# Substitutions in a minibinder against a fungal DRBM domain

The binder covered a largely helical surface of the target, a DRBM domain-containing protein from Agaricomycetes. This surface comprised a helix near the amino terminus, the loops flanking it, and the start of a later helix. The binder, a 71-residue miniprotein, lay against it with its third and fourth helices. All structures were computed rather than measured, so every effect on binding is a prediction.

Target sequence: MDSNHYRMQLNNYLQSRRELELDWRMSHEGPNHAPIWTAKAYIGEREYGAGRGTSQGAAKEAAAKVVLDNLKKNP

Starting binder sequence: SREAQRELEAFAAEFIEKGISKDTLRRLIERFGQPAVYETLLRIAAERGGPAAADETADSFFRVSREIQAD

Predicted starting complex, target first:
């Protein structure tokens, strides 16, 4: 029932903080038929979160959760 | 409702095909709510072009959403 939609939550959080511009840095590794994606979320020169997944979307969702946790702890 | 869902799906298909204007996305979000618009866009994009299309659509959704806020 609960949807996690962490990218949407992060987007909504950032709408009130326009000075924070998110930059996604993507990479992948492993065999071509089953790559593992890593998403790193940067704001400025600082990495605020990272996540891994079997698709770019999954990696970004995982990273977005970490970013939300960090931003809410250090407002 | 079923009629509203069909209407949202038609707009979502146009978004994916042509890239959606800020005005169109704003109206869809106001009418249907941000979660419903986002989920419908991603579902249709995934059906038509797989995970890569869904990823591109998500990126476009969030970029245009921030442009709406800048206005």
């Amino acid at each position: 029932m609960d949807s996690n939609h962490y990218r949407m939550q992060l987007n909504n959080y950032l709408q009130s903080r326009r000075e924070l511009e998110l930059d996604w840095r993507m990479s992948h590794e492993g065999p071509n038929h089953a790559p593992i994606w890593t998403a790193k979320a940067y704001i400025g020169e600082r990495e605020y979160g990272a996540g891994r997944g079997t698709s770019q979307g999954a990696a970004k969702e995982a990273a977005a959760k970490v970013v939300l946790d960090n931003l809410k702890k250090n407002p | 409702s079923r009629e509203a869902q069909r209407e949202l799906e038609a707009f979502a298909a146009e978004f994916i095909e042509k890239g959606i204007s800020k005005d169109t996305l704003r109206r869809l979000i106001e009418r249907f709510g941000q979660p419903a618009v986002y989920e419908t866009l991603l579902r249709i994009a995934a059906e038509r072009g797989g995970p890569a299309a869904a990823d591109e659509t998500a990126d476009s959704f969030f970029r245009v959403s921030r442009e709406i806020q800048a206005d």

Each variant was made from, and compared with, the best design up to that point, called the incumbent.

## Q34R and F62D

Binder Gln34, in helix 3, packed against target Met8 and hydrogen-bonded to target Asn12. Binder Phe62, in helix 4, rested on the target's Arg7, Met8 and Asn11. With both replaced, predicted binding fell sharply.

The variant could not be placed reliably on the target. Burying a charged aspartate where a hydrophobic ring had been was probably costly, but the arginine may also have contributed.

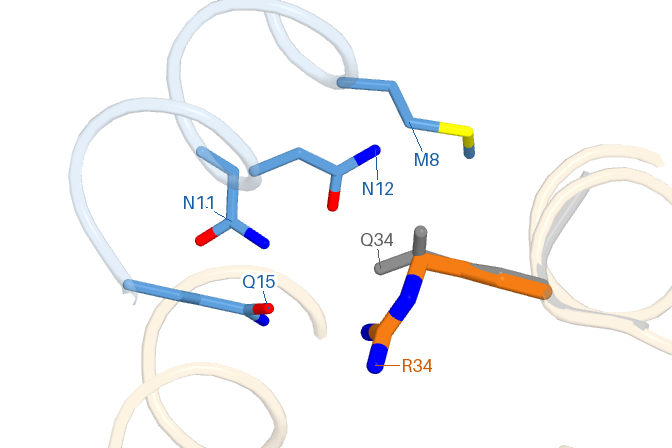
Q34R near target Met8, Asn11, Asn12 and Gln15, with the variant overlaid on the earlier pose (old side chain gray, new side chain orange, target residues blue). The close-ups each come from a single predicted structure, whose polar contacts are dashed; the text counts only contacts that most of the models share.

## Q34L and E39N

This variant changed binder Gln34, the partner of target Met8 and Asn12, and Glu39, which packed against and hydrogen-bonded to target His5. On evaluation, the pair severely hurt predicted binding.

No dependable arrangement of the complex emerged. Leucine could not supply the hydrogen bond to target Asn12, and the shorter asparagine may have fallen short of His5, though the two effects were not separated.

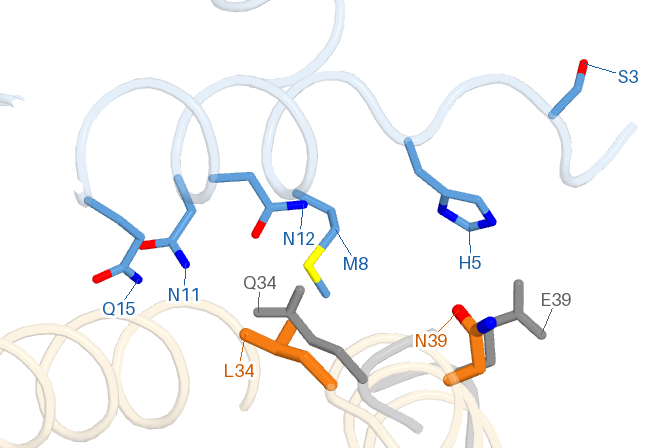
Q34L and E39N near target His5, Met8 and Asn12.

## R66K

Binder Arg66, in helix 4, hydrogen-bonded to the backbone of target Leu14. In the model, lysine left the binder about as good at binding as before.

Lys66 kept the positive charge but formed no persistent contact with the target, suggesting that this hydrogen bond contributed little. Arginine was retained.

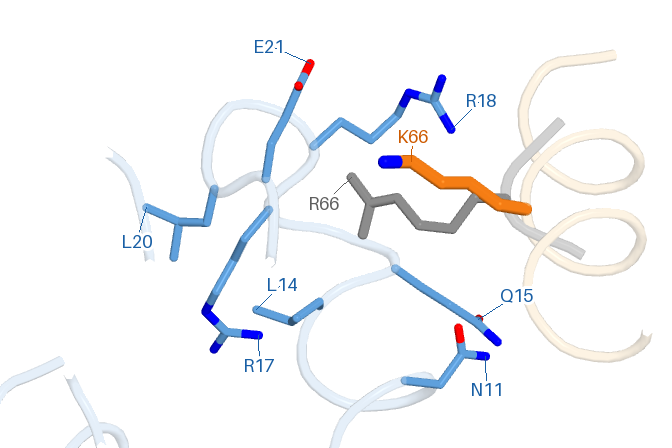
R66K near target Asn11, Leu14, Gln15 and Arg18.

## D55Y and A58V

In binder helix 4, Asp55 lay against target Gln56 and hydrogen-bonded to the backbone of Gly57, while Ala58 only grazed target Arg7. Relative to the incumbent, the variant was predicted to bind far worse.

Its position on the target was uncertain. Both substitutions added bulk, and one removed a negative charge near basic target residues, so crowding or lost attraction could have been responsible.

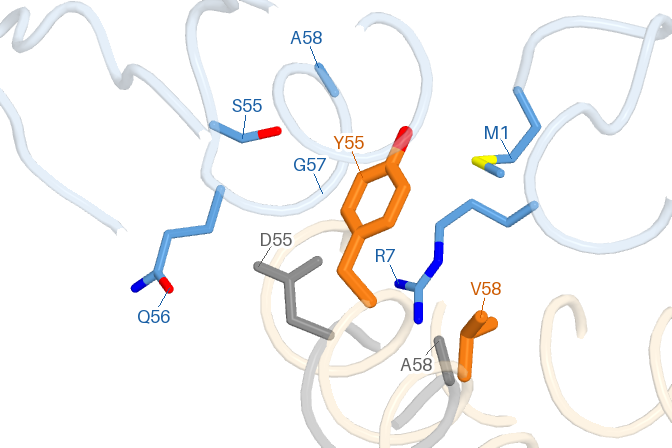
D55Y and A58V near target Arg7, Gln56 and Gly57.

## A70K

Binder Ala70, near the end of helix 4, made marginal contact with target Arg18. With lysine there, predicted binding was essentially unchanged.

Lys70 formed a salt bridge with target Glu21. Exposed ion pairs at the rim of an interface often gain little over contact with water, which may explain the result. The substitution was not kept.

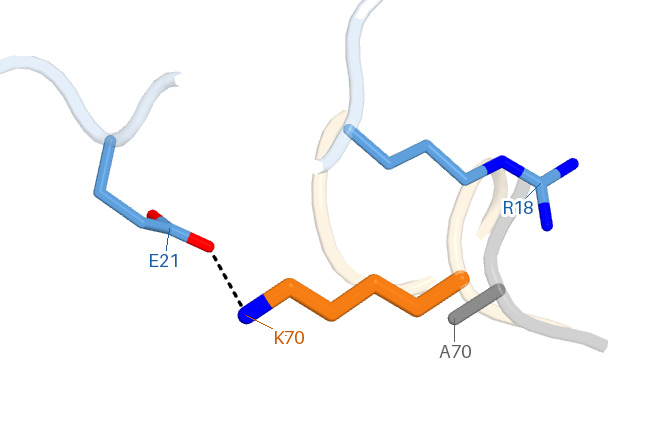
A70K near target Arg18 and Glu21.

## E39S and A70Y

Binder Glu39 engaged target His5 through packing and a hydrogen bond, and binder Ala70 brushed target Arg18. The model indicated that replacing both left the interface about as strong as before.

Ser39 gave up His5 and just reached target Met1, while Tyr70 lay against Arg18. Either the His5 contact was dispensable or the tyrosine offset its loss. The starting design remained the incumbent.

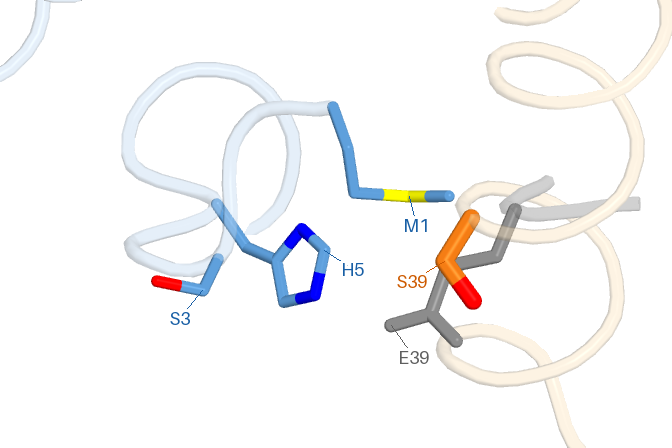
E39S near target Met1, Ser3 and His5.

## F62L

Binder Phe62 sat on target Arg7, Met8 and Asn11. The prediction for leucine at this position was stronger binding.

Leu62 kept that packing and added a backbone hydrogen bond with target Asn11. Binder Tyr38, already against target Met8, now also met His5. Binder Asp55 lost its hydrogen bond to target Gly57 but gained salt bridges with Arg7 and Lys60. A smaller side chain that was still hydrophobic apparently let the helices settle more favorably. This variant became the incumbent.

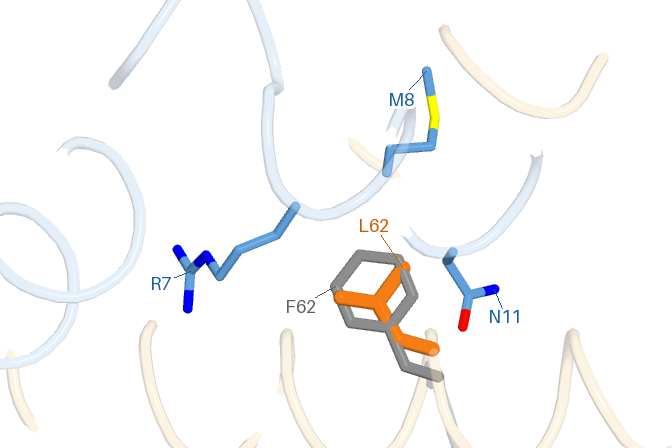
F62L against target Arg7, Met8 and Asn11.

## L42W

Binder Leu42, in helix 3, packed against target Met1. When tryptophan was evaluated there, it greatly harmed predicted binding.

No credible bound arrangement was found. The large indole may have crowded the interface or disturbed the binder's own helices.

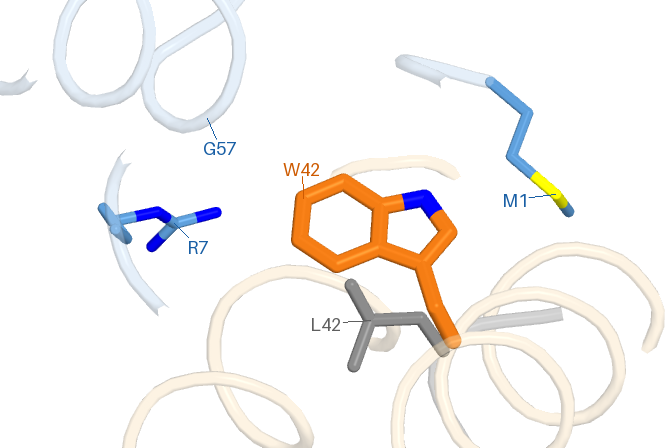
L42W near target Met1, Arg7 and Gly57.

## L42A and R43M

Binder Leu42 and its neighbor Arg43 both leaned on target Met1. In the model, the double substitution left the binder much worse at binding.

The variant again lacked a well-defined placement. Alanine may have left a gap, which together with the tryptophan result would suggest that position 42 needed a medium-sized side chain. The effect of R43M was not isolated.

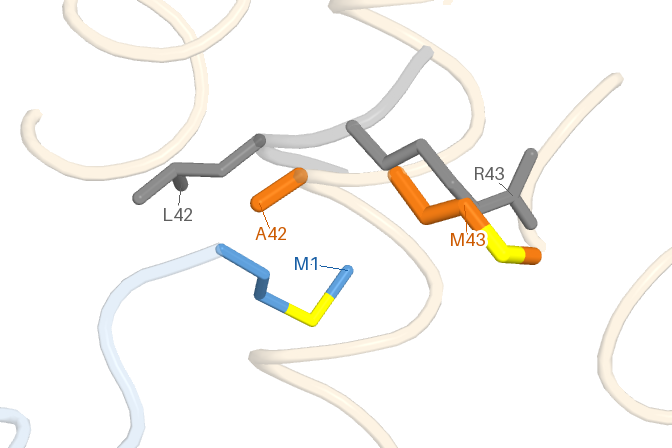
L42A and R43M near target Met1.

## A53L and D59E

In binder helix 4, Ala53 had no lasting target contact. Asp59 formed a salt bridge with target Lys60, but no longer with Arg7 as it had at the start. Compared with the incumbent, this variant was computed to bind better.

Glu59 paired with both Arg7 and Lys60 of the target. Leu53 stayed clear of the target, and binder Arg66 lost packing against target Leu14. Glutamate's longer reach was a plausible cause, although leucine could have helped within the binder. Both substitutions were carried forward.

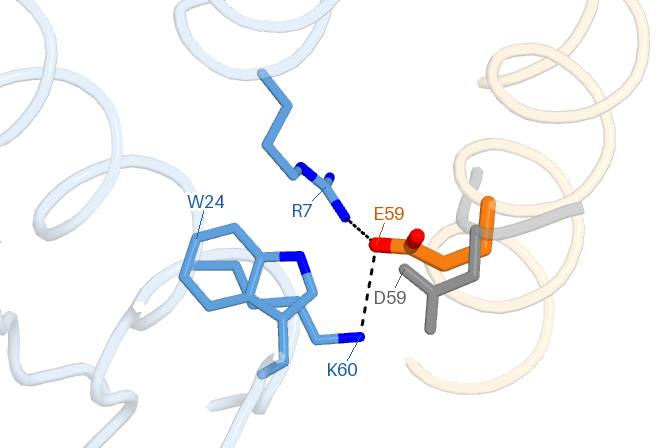
D59E near target Arg7, Trp24 and Lys60.

## S65N and Q69L

Toward the end of binder helix 4, Ser65 lightly touched target Asn11, and Gln69 packed against target Gln15. Predicted binding was impaired in this variant.

Asn65 hydrogen-bonded to target Asn11 and Asn12, and Leu69 still packed against Gln15, so the contacts did not explain the decline. Asparagine's modest helix propensity or leucine's poor match to a polar neighbor may have mattered.

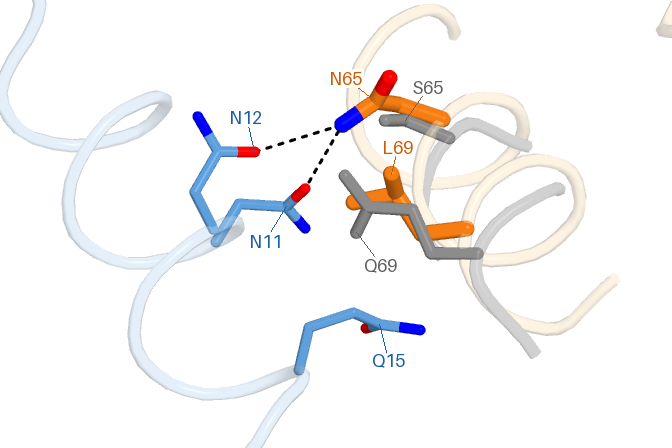
Q69L and S65N near target Asn11, Asn12 and Gln15.

## E59Y

Binder Glu59 bridged the positive charges of target Arg7 and Lys60. According to the model, tyrosine there weakened the interface drastically.

Tyr59 held no consistent target contact. Binder Asp55 also lost its packing against target Gly57, although binder Gln69 gained a hydrogen bond to target Asn12. Since aspartate and glutamate had both paired with this basic patch, loss of the negative charge was the likely cause.

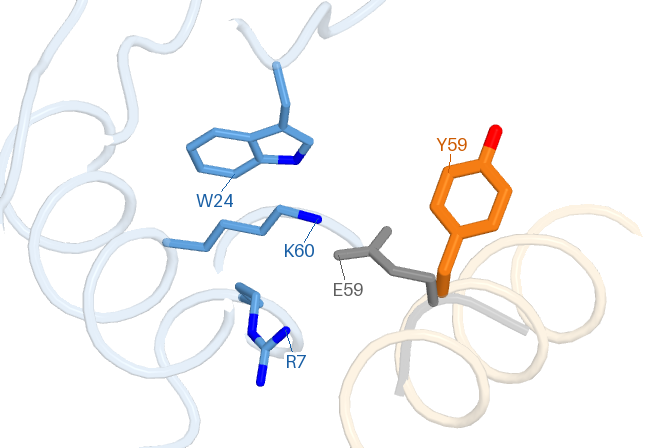
E59Y near target Arg7, Trp24 and Lys60.

## R66L

In the incumbent, binder Arg66 packed against and hydrogen-bonded to target Asn11. With leucine in its place, predicted binding went down.

Leu66 lay against target Asn11 and Gln15 but offered no side-chain hydrogen bond. Lysine had been tolerated in the starting design without a lasting contact, so this polar surface may have favored a long, hydrophilic residue more than any particular bond.

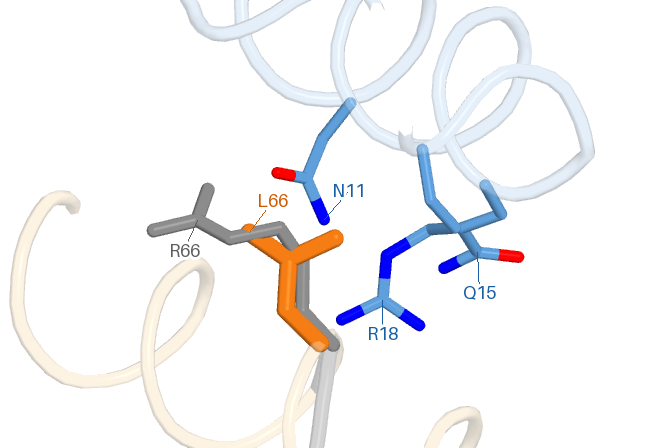
R66L near target Asn11, Gln15 and Arg18.

## E3A and A52E

Neither binder Glu3, in helix 1, nor Ala52, in helix 4, had a stable contact with the target. On evaluation, the pair helped predicted binding.

The new residues also stayed out of contact, leaving no direct explanation. Glutamate near the start of a helix can stabilize it, but such an effect was conjecture here. The incumbent acquired both substitutions.

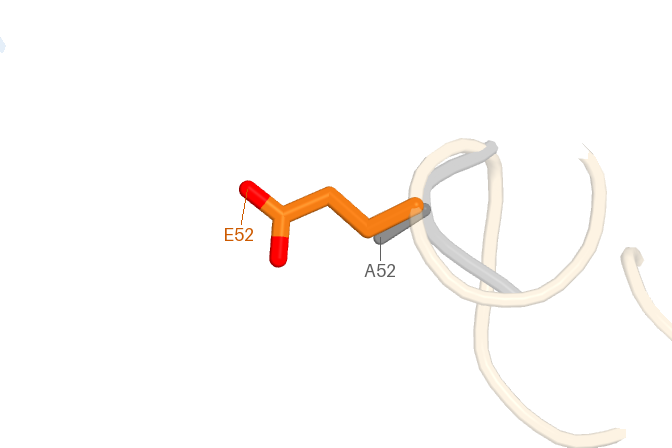
A52E, with no target residue close enough to be drawn.

## E39K and Q69R

Binder Glu39 packed against and hydrogen-bonded to target His5, while binder Gln69 rested on target Gln15. In the model, making both positions basic left the binder worse at binding.

Lys39 only skimmed His5, Arg69 still packed against Gln15, and binder Ser65 gained a hydrogen bond to target Asn11. The earlier Ser39 variant had lost the His5 contact without a net penalty, so that loss was an uncertain explanation. Added positive charge or the removal of Gln69 may have contributed.

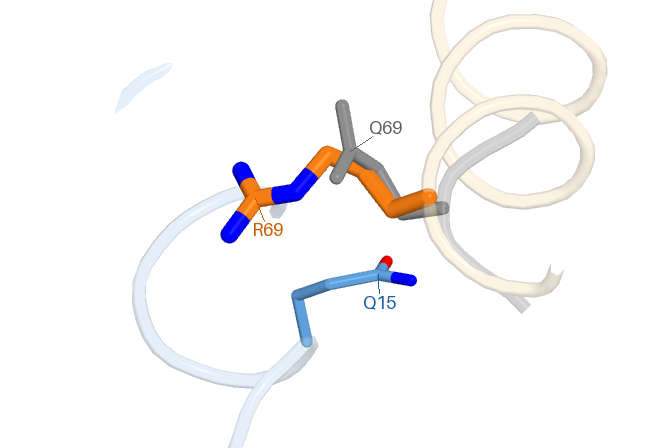
Q69R beside target Gln15.

## A58P and A70R

Binder Ala58 and Ala70 made only glancing contact with target Arg7 and Arg18, respectively. Set against the incumbent, the variant was predicted to be far worse.

Pro58 packed against Arg7, but binder Asp55 lost its salt bridges with target Arg7 and Lys60 and its packing against Gly57. Arg70 brought a positive charge close to target Arg18. Because lysine had been tolerated at position 70, distortion of helix 4 by proline seemed the likelier cause, though repulsion may have added to it.

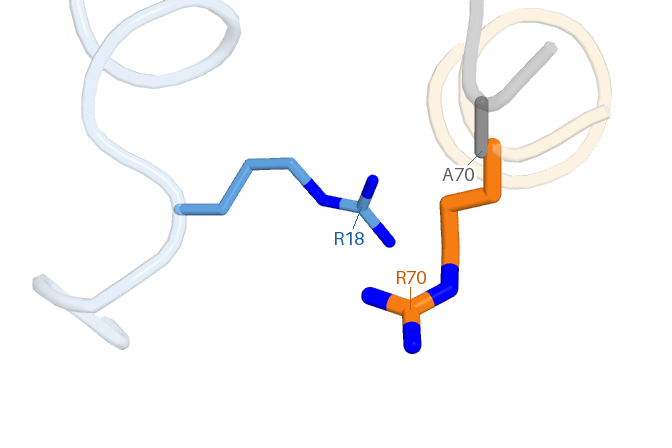
A70R beside target Arg18.

## F15L and P35K

Binder Phe15, in helix 1, made no sustained target contact, and Pro35, in helix 3, packed against target Met8. Predicted binding was improved in this variant.

Lys35 lay against both His5 and Met8 of the target, while Leu15 stayed off the interface. Binder Arg66 came close to the like-charged target Arg18. Lysine's long aliphatic stem may have covered more of the target, but an internal effect of Leu15 could not be excluded. Both substitutions were retained.

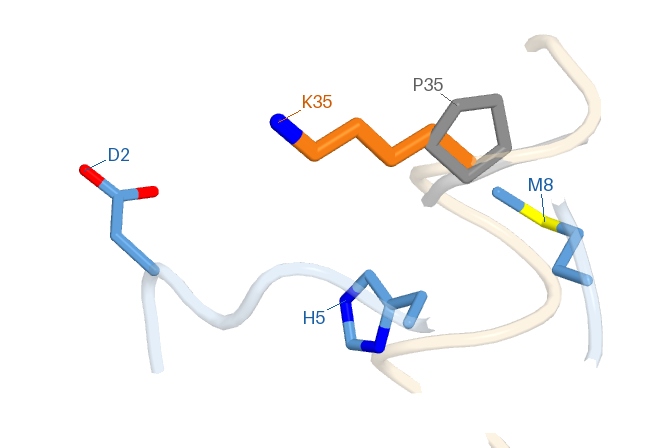
P35K near target Asp2, His5 and Met8.

## The final design

The best design combined E3A, F15L, P35K, A52E, A53L, D59E and F62L. It was predicted to bind far better than the starting design, with a confidently modeled interface.

Final binder sequence: SRAAQRELEAFAAELIEKGISKDTLRRLIERFGQKAVYETLLRIAAERGGPELADETAESFLRVSREIQAD

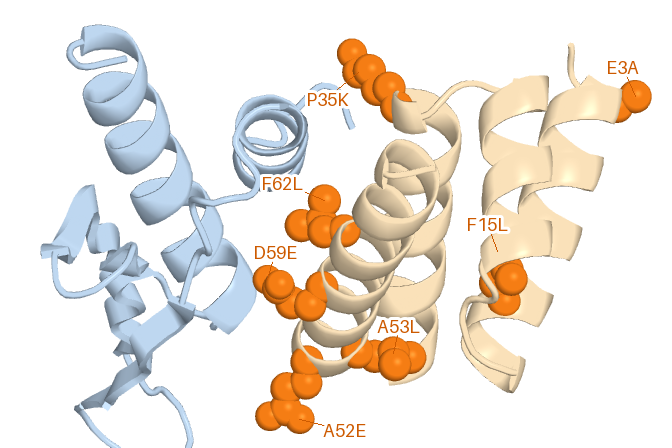
The final complex, with the target in pale blue, the binder in pale orange and the side chains that differ from the start as orange spheres.

## What the predictions favored

The predictions favored nonpolar packing around target Met8, flanked by polar contacts. Leucine suited binder position 62 better than phenylalanine, and Tyr38 and the stem of Lys35 covered target His5 and Met8. Gln34 linked target Met8 and Asn12, and both variants that replaced it fared badly, though each carried another substitution. Binder Glu39 hydrogen-bonded to target His5 but appeared less essential.

The basic patch of target Arg7 and Lys60 was best met by acidic residues, Asp55 and Glu59 in the binder. Along target Asn11 and Gln15, the preferred binder residues were long and polar, as with Arg66 and Gln69, while position 70 tolerated lysine and, alongside E39S, tyrosine.

The predictions argued against tyrosine at binder position 59, tryptophan at 42 and leucine at 66. Less directly, since these came in pairs, they discouraged a charge at 62, alanine at 42, tyrosine at 55, and valine or proline at 58. A new hydrogen bond or salt bridge was not in itself enough to improve predicted binding.